Interviewer: The target is a DUF4258 domain-containing protein from Haloferax, with this sequence: MAVEPPPAEFTAYEPTRHVIQHAKGLSKGPNRHVDADLLRECIESGAARKVNRGMWRFEKEIAGVEFAVVVSSDSNEIITAFPTVVNRAEAEHIGYWADDELDDLEAAQEYHEQKPREY

The starting design is a 72-residue minibinder: HHISPSIQFFFRMLFIDTVKSGFSEKETRKELEDFFLFVAKKKGLEHDPSFLKQGKDLINELIGQYEEYKNN

Predicted complex (target, then binder):
């Protein structure tokens, strides 16, 4: 039986409003933030990939940095999100991310790369 | 130095993931502390009192939300 991908609509997922509420105030314009708009962009325009029973990733590259948003397709919940690849040279060439943001994105990517992952 | 919005966001994602995975409050705090220490070491700030306080305050804020996330 074919497995259908989860919804490609950000508003289909809980606790999306909860994450947005707590992340508000961290965003500063379109050029220098990782926030709920990142989650929306990955879910609505990223590539969906099944990673386990009832669990999917939406993956999107944004200006030299690839992100993954992990969702439960059983409960339509966002489980987590993290950068999966930071192409430092490409990101610096594009100039979308500030250097201090790239440092932080690399730290987050490296941390999650070292974790045992079920997804 | 300040904890950037990007790192704060990933702290929140880690918190949600850990709580929803069934970790206890103590286990969740440890996961957040491990992540913070990793970031602090990478930035050369593991001995900076101001940065360490920022991390402690963020983790305490998140842990204060533990019961809310566990139950929803």
């Amino acid at each position: 039986m074919a497995v259908e991908p989860p919804p490609a609509e950000f508003t289909a997922y809980e606790p999306t409003r909860h994450v947005i509420q707590h992340a508000k105030g961290l965003s500063k314009g379109p050029n220098r933030h990782v926030d709920a708009d990142l989650l929306r962009e990955c879910i609505e325009s990223g590539a969906a990939r099944k990673v386990n029973r009832g669990m999917w990733r939406f993956e999107k590259e944004i200006a030299g940095v690839e992100f993954a948003v992990v969702v439960s397709s059983d409960s339509n919940e966002i489980i987590t999100a993290f950068p999966t690849v930071v192409n430092r040279a490409e990101a610096e060439h594009i100039g979308y991310w500030a250097d201090d943001e790239l440092d932080d994105l690399e730290a987050a990517q490296e941390y999650h790369e070292q974790k045992p992952r079920e997804y | 130095h300040h904890i950037s919005p990007s790192i704060q966001f990933f702290f929140r994602m880690l918190f949600i993931d850990t709580v929803k995975s069934g970790f206890s409050e103590k286990e969740t705090r440890k996961e957040l502390e491990d992540f913070f220490l990793f970031v602090a070491k990478k930035k050369g700030l593991e001995h900076d009192p101001s940065f360490l306080k920022q991390g402690k305050d963020l983790i305490n804020e998140l842990i204060g939300q533990y019961e809310e996330y566990k139950n929803n």

Where do they meet?

Designer: The binder's first helix lies across target V34, L39 and the strand around A81, with its amino end beside target D104. The second follows the target helix bearing A107 and Y111, and the end of the third approaches target H18. Every structure and outcome here is computed, not measured.

Interviewer: What does S6T do? The serine, in the binder's first helix, touches target V34.

Designer: It is predicted to boost binding greatly, and this design becomes the template. Threonine keeps V34 and adds target D104 and L105, although some contacts fade elsewhere, including a hydrogen bond from binder R12 to the target backbone. Its extra methyl group probably fills space that serine leaves empty.

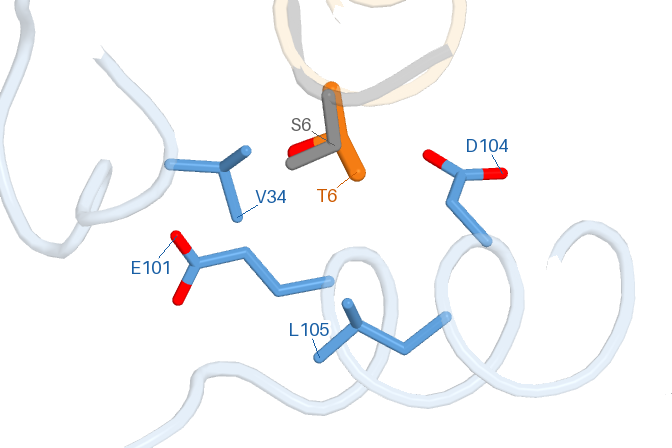
S6T beside target V34, E101, D104 and L105, with the old side chain gray, the new one orange and target residues blue. These views use one predicted model apiece and draw its polar contacts as dashes; the description keeps to bonds found in a majority of the models.

Interviewer: Next door, binder I7 rests against target D104. What about I7S?

Designer: Predicted affinity is lower than the template's. Serine hardly reaches D104, and binder M13 loses its packing against target T80. The bulk of isoleucine seems useful even beside a charged residue.

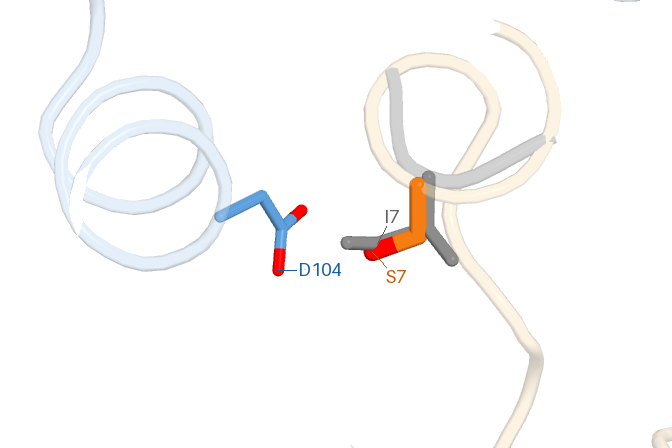
I7S with target D104.

Interviewer: And Q54E, in the third helix, where the glutamine has no lasting contact with the target?

Designer: The prediction is essentially unchanged, so the template stays. Glutamate finds no partner either, and its charge is presumably too distant to matter.

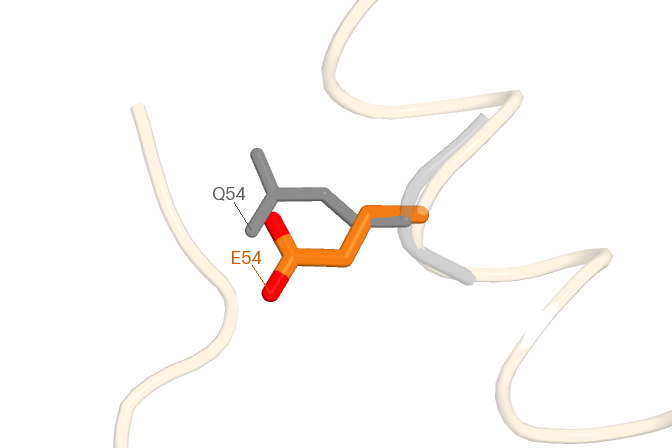
Q54E, with no target residue near enough to draw.

Interviewer: In the second helix, binder F38 covers target A107, E110, Y111 and Q114. How does F38L fare?

Designer: It is predicted to be tolerated, with no gain to carry forward. Leucine holds all of those but Q114, while binder L14 and E31 pick up target Y111. A smaller hydrophobic side chain apparently covers enough of this helix.

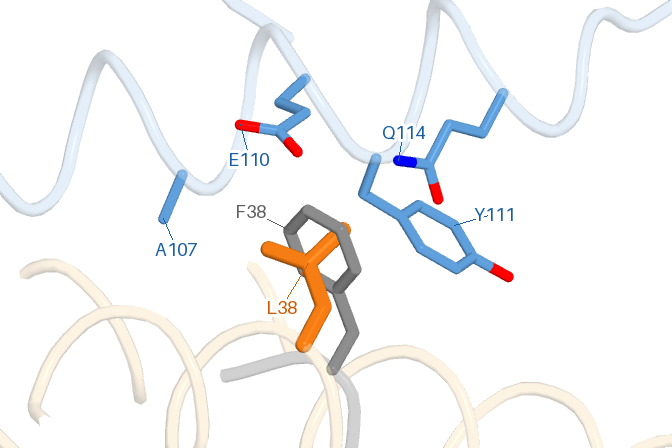
F38L with target A107, E110, Y111 and Q114.

Interviewer: Binder F10, in the first helix, sits among target V34, A81, F82, P83, L105 and A108. What happens with F10M?

Designer: That design comes out far behind in the prediction. Methionine retains only P83 and A108. It is hydrophobic too, but a thin, flexible chain probably cannot fill this pocket as a broad ring does.

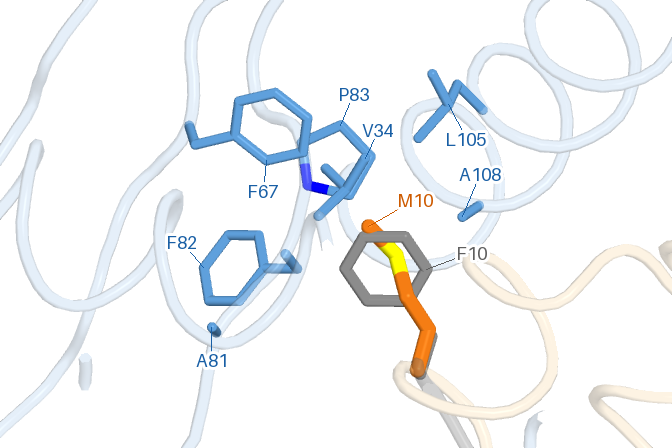
F10M among target V34, F67, A81, F82, P83, L105 and A108.

Interviewer: What of F35I? That second-helix phenylalanine leans on target Y111.

Designer: It is computed to be strongly unfavorable. Isoleucine still touches Y111, so the contacts alone don't explain the drop. Perhaps the tyrosine pairs better with another aromatic ring.

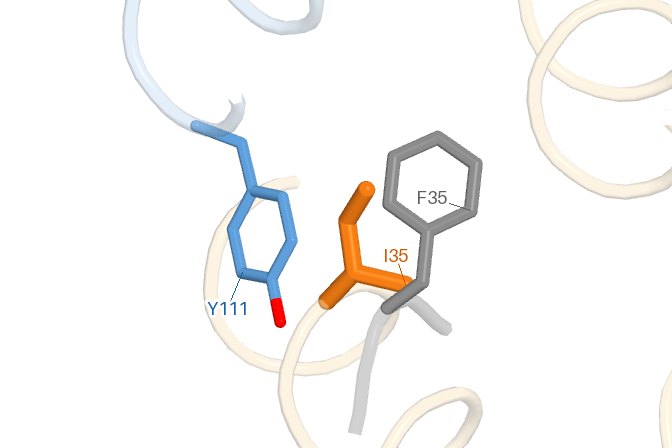
F35I with target Y111.

Interviewer: Back at binder F38, spanning the target helix from A107 to Q114, what does F38Q do?

Designer: It is predicted to diminish binding sharply. Glutamine keeps only target Y111. Binder L14 and E31 gain contacts with that tyrosine, as they do with F38L, so the difference likely lies at position 38 itself, where a polar amide replaces nonpolar surface.

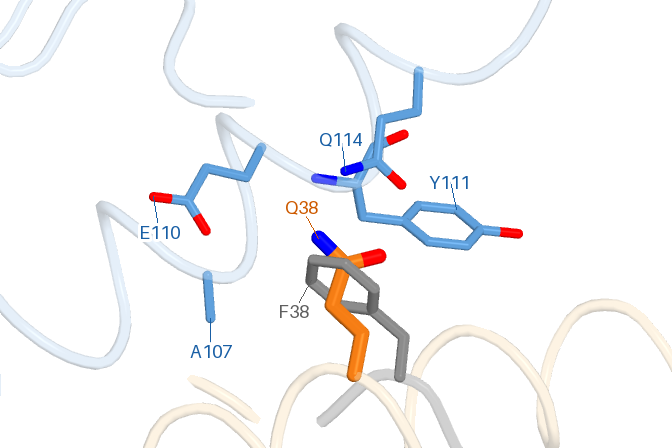
F38Q with target A107, E110, Y111 and Q114.

Interviewer: Binder D34, on the same helix, only grazes target Y111. And D34M?

Designer: Predicted affinity is about level, and the template keeps aspartate. Methionine also just brushes Y111, suggesting that this position is too peripheral for charge or hydrophobicity to count much.

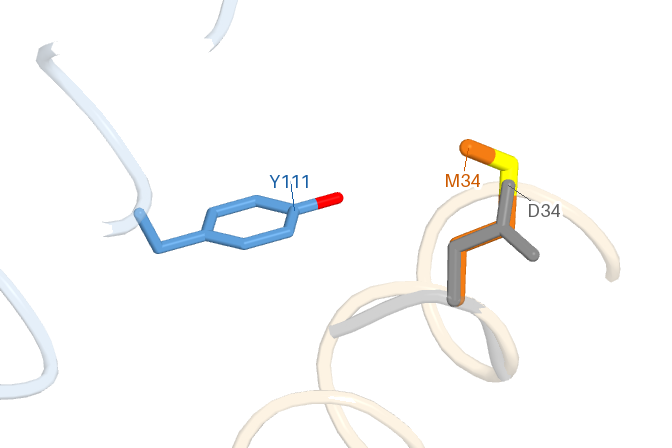
D34M with target Y111.

Interviewer: In the first helix, binder I16 meets target T16 and V19. How about I16V?

Designer: The prediction hardly moves, so valine isn't adopted. It keeps V19 and lets go of target T16, a contact that appears dispensable.

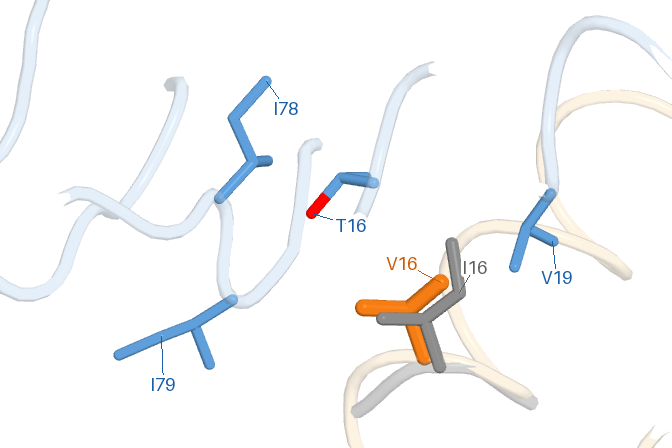
I16V near target T16, V19, I78 and I79.

Interviewer: And I16K, replacing that same isoleucine beside target T16 and V19?

Designer: This is predicted to be tolerated as well, without displacing the template. Lysine touches V19 and hydrogen-bonds to the backbone of target I78. Its hydrocarbon stem can plausibly stand in for isoleucine while its tip finds a polar partner.

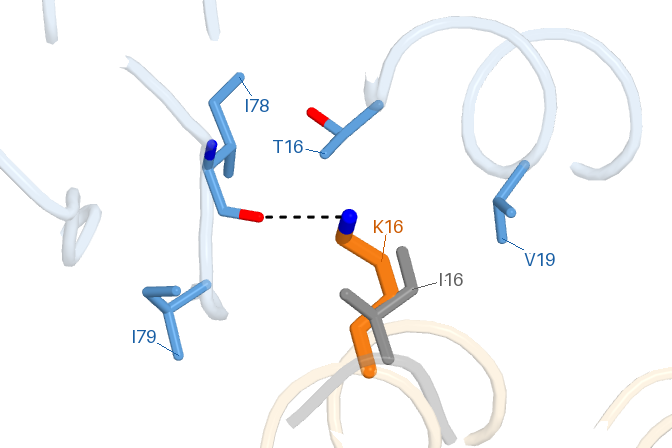
I16K near target T16, V19, I78 and I79.

Interviewer: The template's T6 contacts target V34, D104 and L105. What does T6I give?

Designer: A tie in the prediction, so threonine stays. Isoleucine keeps those neighbors and adds target E101. Both side chains branch at the beta carbon, unlike serine, which suggests that shape matters more here than the hydroxyl.

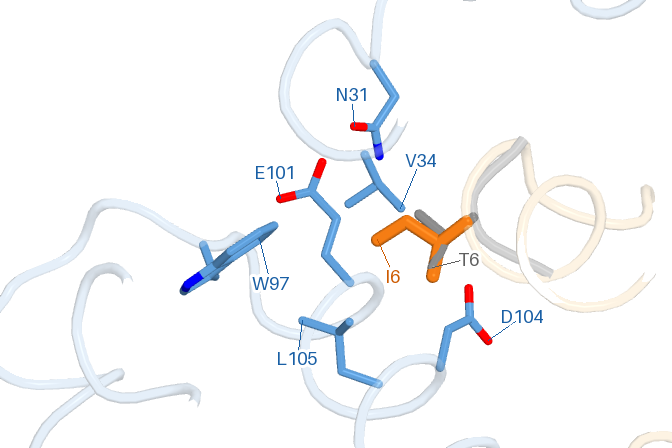
T6I among target N31, V34, W97, E101, D104 and L105.

Interviewer: What about F35P, at the binder ring lying against target Y111?

Designer: It is predicted to be damaging. Proline still meets Y111, while binder T6 loses target V34. Proline can strain a helix, but isoleucine fares worse here, so the missing aromatic ring is the likelier shared cause.

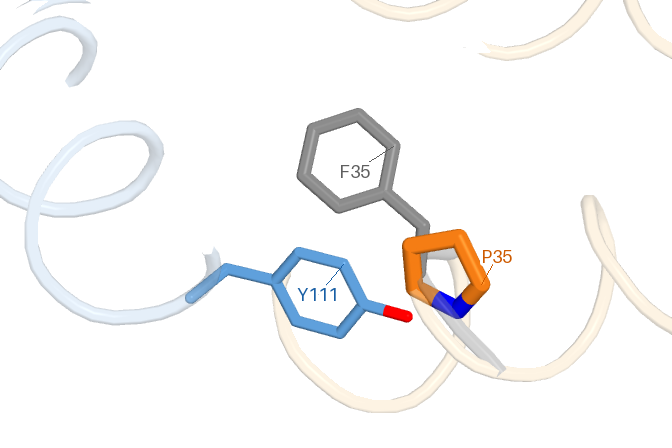
F35P with target Y111.

Interviewer: Binder F9, in the first helix, nestles against target V34, D35 and L39. How does F9R turn out?

Designer: Predicted affinity is far lower. The design has no reliably modelled placement, so I can't describe the arginine's contacts. My inference is that a charge suits the nonpolar V34 and L39 poorly, even with acidic D35 close by.

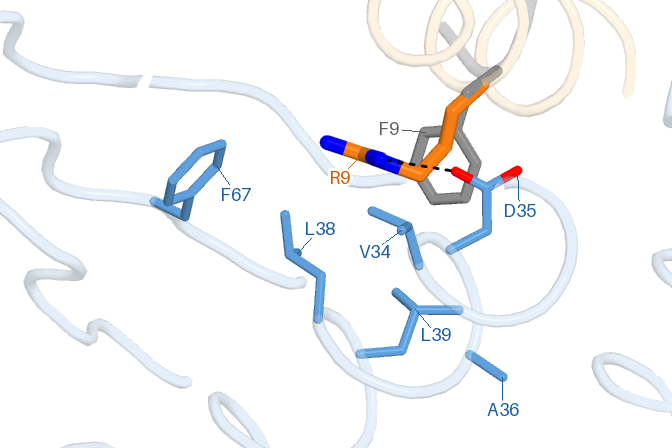
F9R with target V34, D35, A36, L38, L39 and F67.

Interviewer: Returning to binder I7 and its contact with target D104, what about I7H?

Designer: It is predicted to be severely damaging. Histidine touches D104 and even hydrogen-bonds to its backbone, but binder T6 loses target V34 and binder K42 loses target A107. Accommodating the ring may shift the surrounding interface.

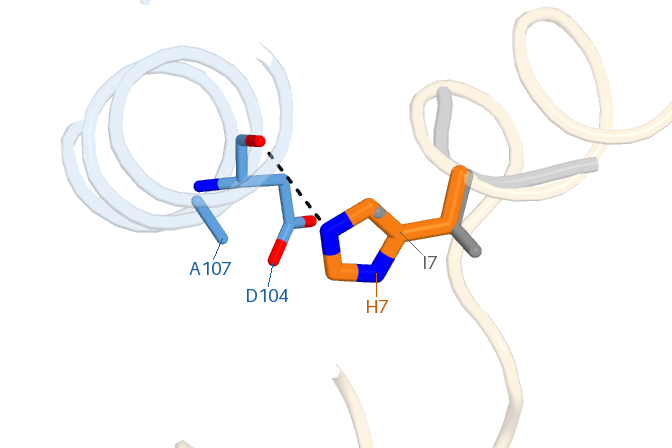
I7H with target D104 and A107.

Interviewer: And F10Y, in the pocket lined by target V34, A81 to P83, L105 and A108?

Designer: That comes out behind in the prediction, though less so than F10M. Tyrosine keeps the same neighbors, so the contacts offer no explanation. The ring probably still fits, while burying its hydroxyl carries a cost.

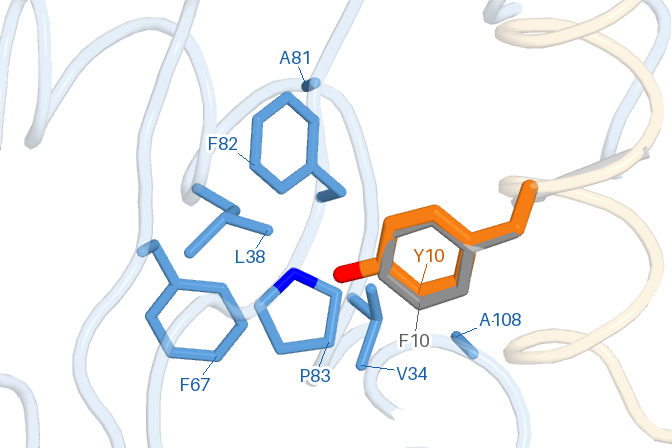
F10Y among target V34, L38, F67, A81, F82, P83 and A108.

Interviewer: Near the end of the third helix, binder Y69 touches target H18 and V19. What does Y69L do?

Designer: It is predicted to be advantageous, making S6T+Y69L the template. Leucine has no persistent target contact, so its own interactions don't account for the gain. Binder I16 gains target I79, while binder F38 loses target Q114. Removing the tyrosine may let the first helix settle against the target strand.

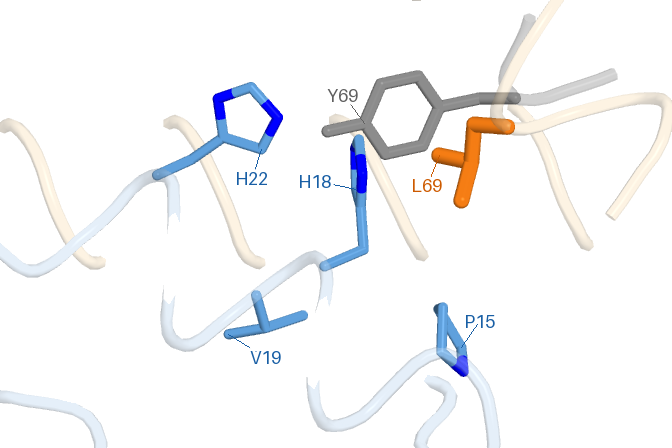
Y69L near target P15, H18, V19 and H22.

Interviewer: On that template, binder I7 still adjoins target D104. What happens with I7R?

Designer: It is computed to be unfavorable. Arginine lies against D104 and forms a salt bridge with it, but binder K43 loses its own bridge to that aspartate. The mutation seems merely to trade ion pairs while giving up the nonpolar fit of isoleucine, which serine and histidine also lack.

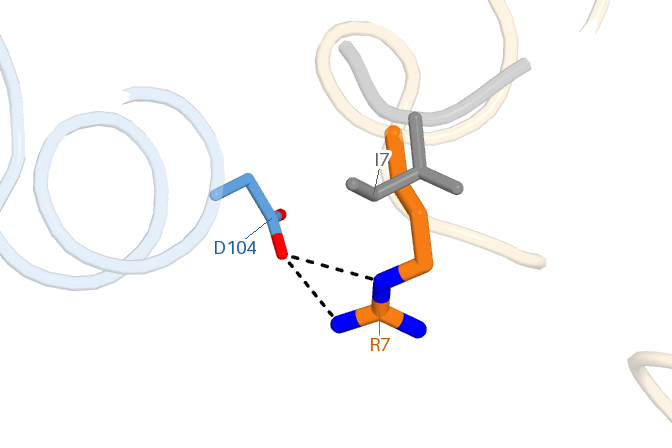
I7R with target D104.

Interviewer: Which design is best overall?

Designer: S6T+Y69L, which comes out far ahead of the start in the prediction and has a confidently modelled interface: HHISPTIQFFFRMLFIDTVKSGFSEKETRKELEDFFLFVAKKKGLEHDPSFLKQGKDLINELIGQYEELKNN

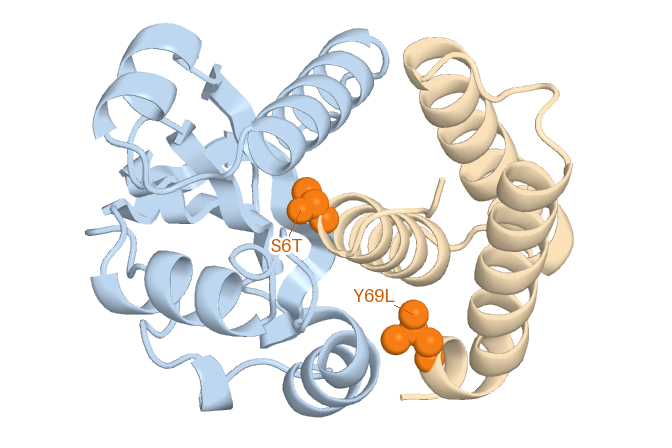
The whole final complex, with the target pale blue, the binder pale orange and the side chains of S6T+Y69L as orange spheres.

Interviewer: So what does this target want from a binder?

Designer: The predictions favor a hydrophobic center carried by the first two helices. On the binder, that means phenylalanine at 9 against target V34 and L39, at 10 in the pocket by target P83 and A108, and at 35 against target Y111. Position 38 suits phenylalanine or leucine, 6 a branched threonine or isoleucine, and 7 isoleucine. Leucine is favored over tyrosine at 69, while 16, 34 and 54 accept the replacements tried.

Around that center, the modelled salt bridges join binder D17, K20, E31, K42 and K43 to target R117, E77, K115, E110 and D104 respectively, though no mutation here isolates their worth. The predictions argue against losing the rings at 9, 10 or 35, adding a hydroxyl at 10, or putting polar side chains at 7 or 38, even where a new hydrogen bond or salt bridge is on offer.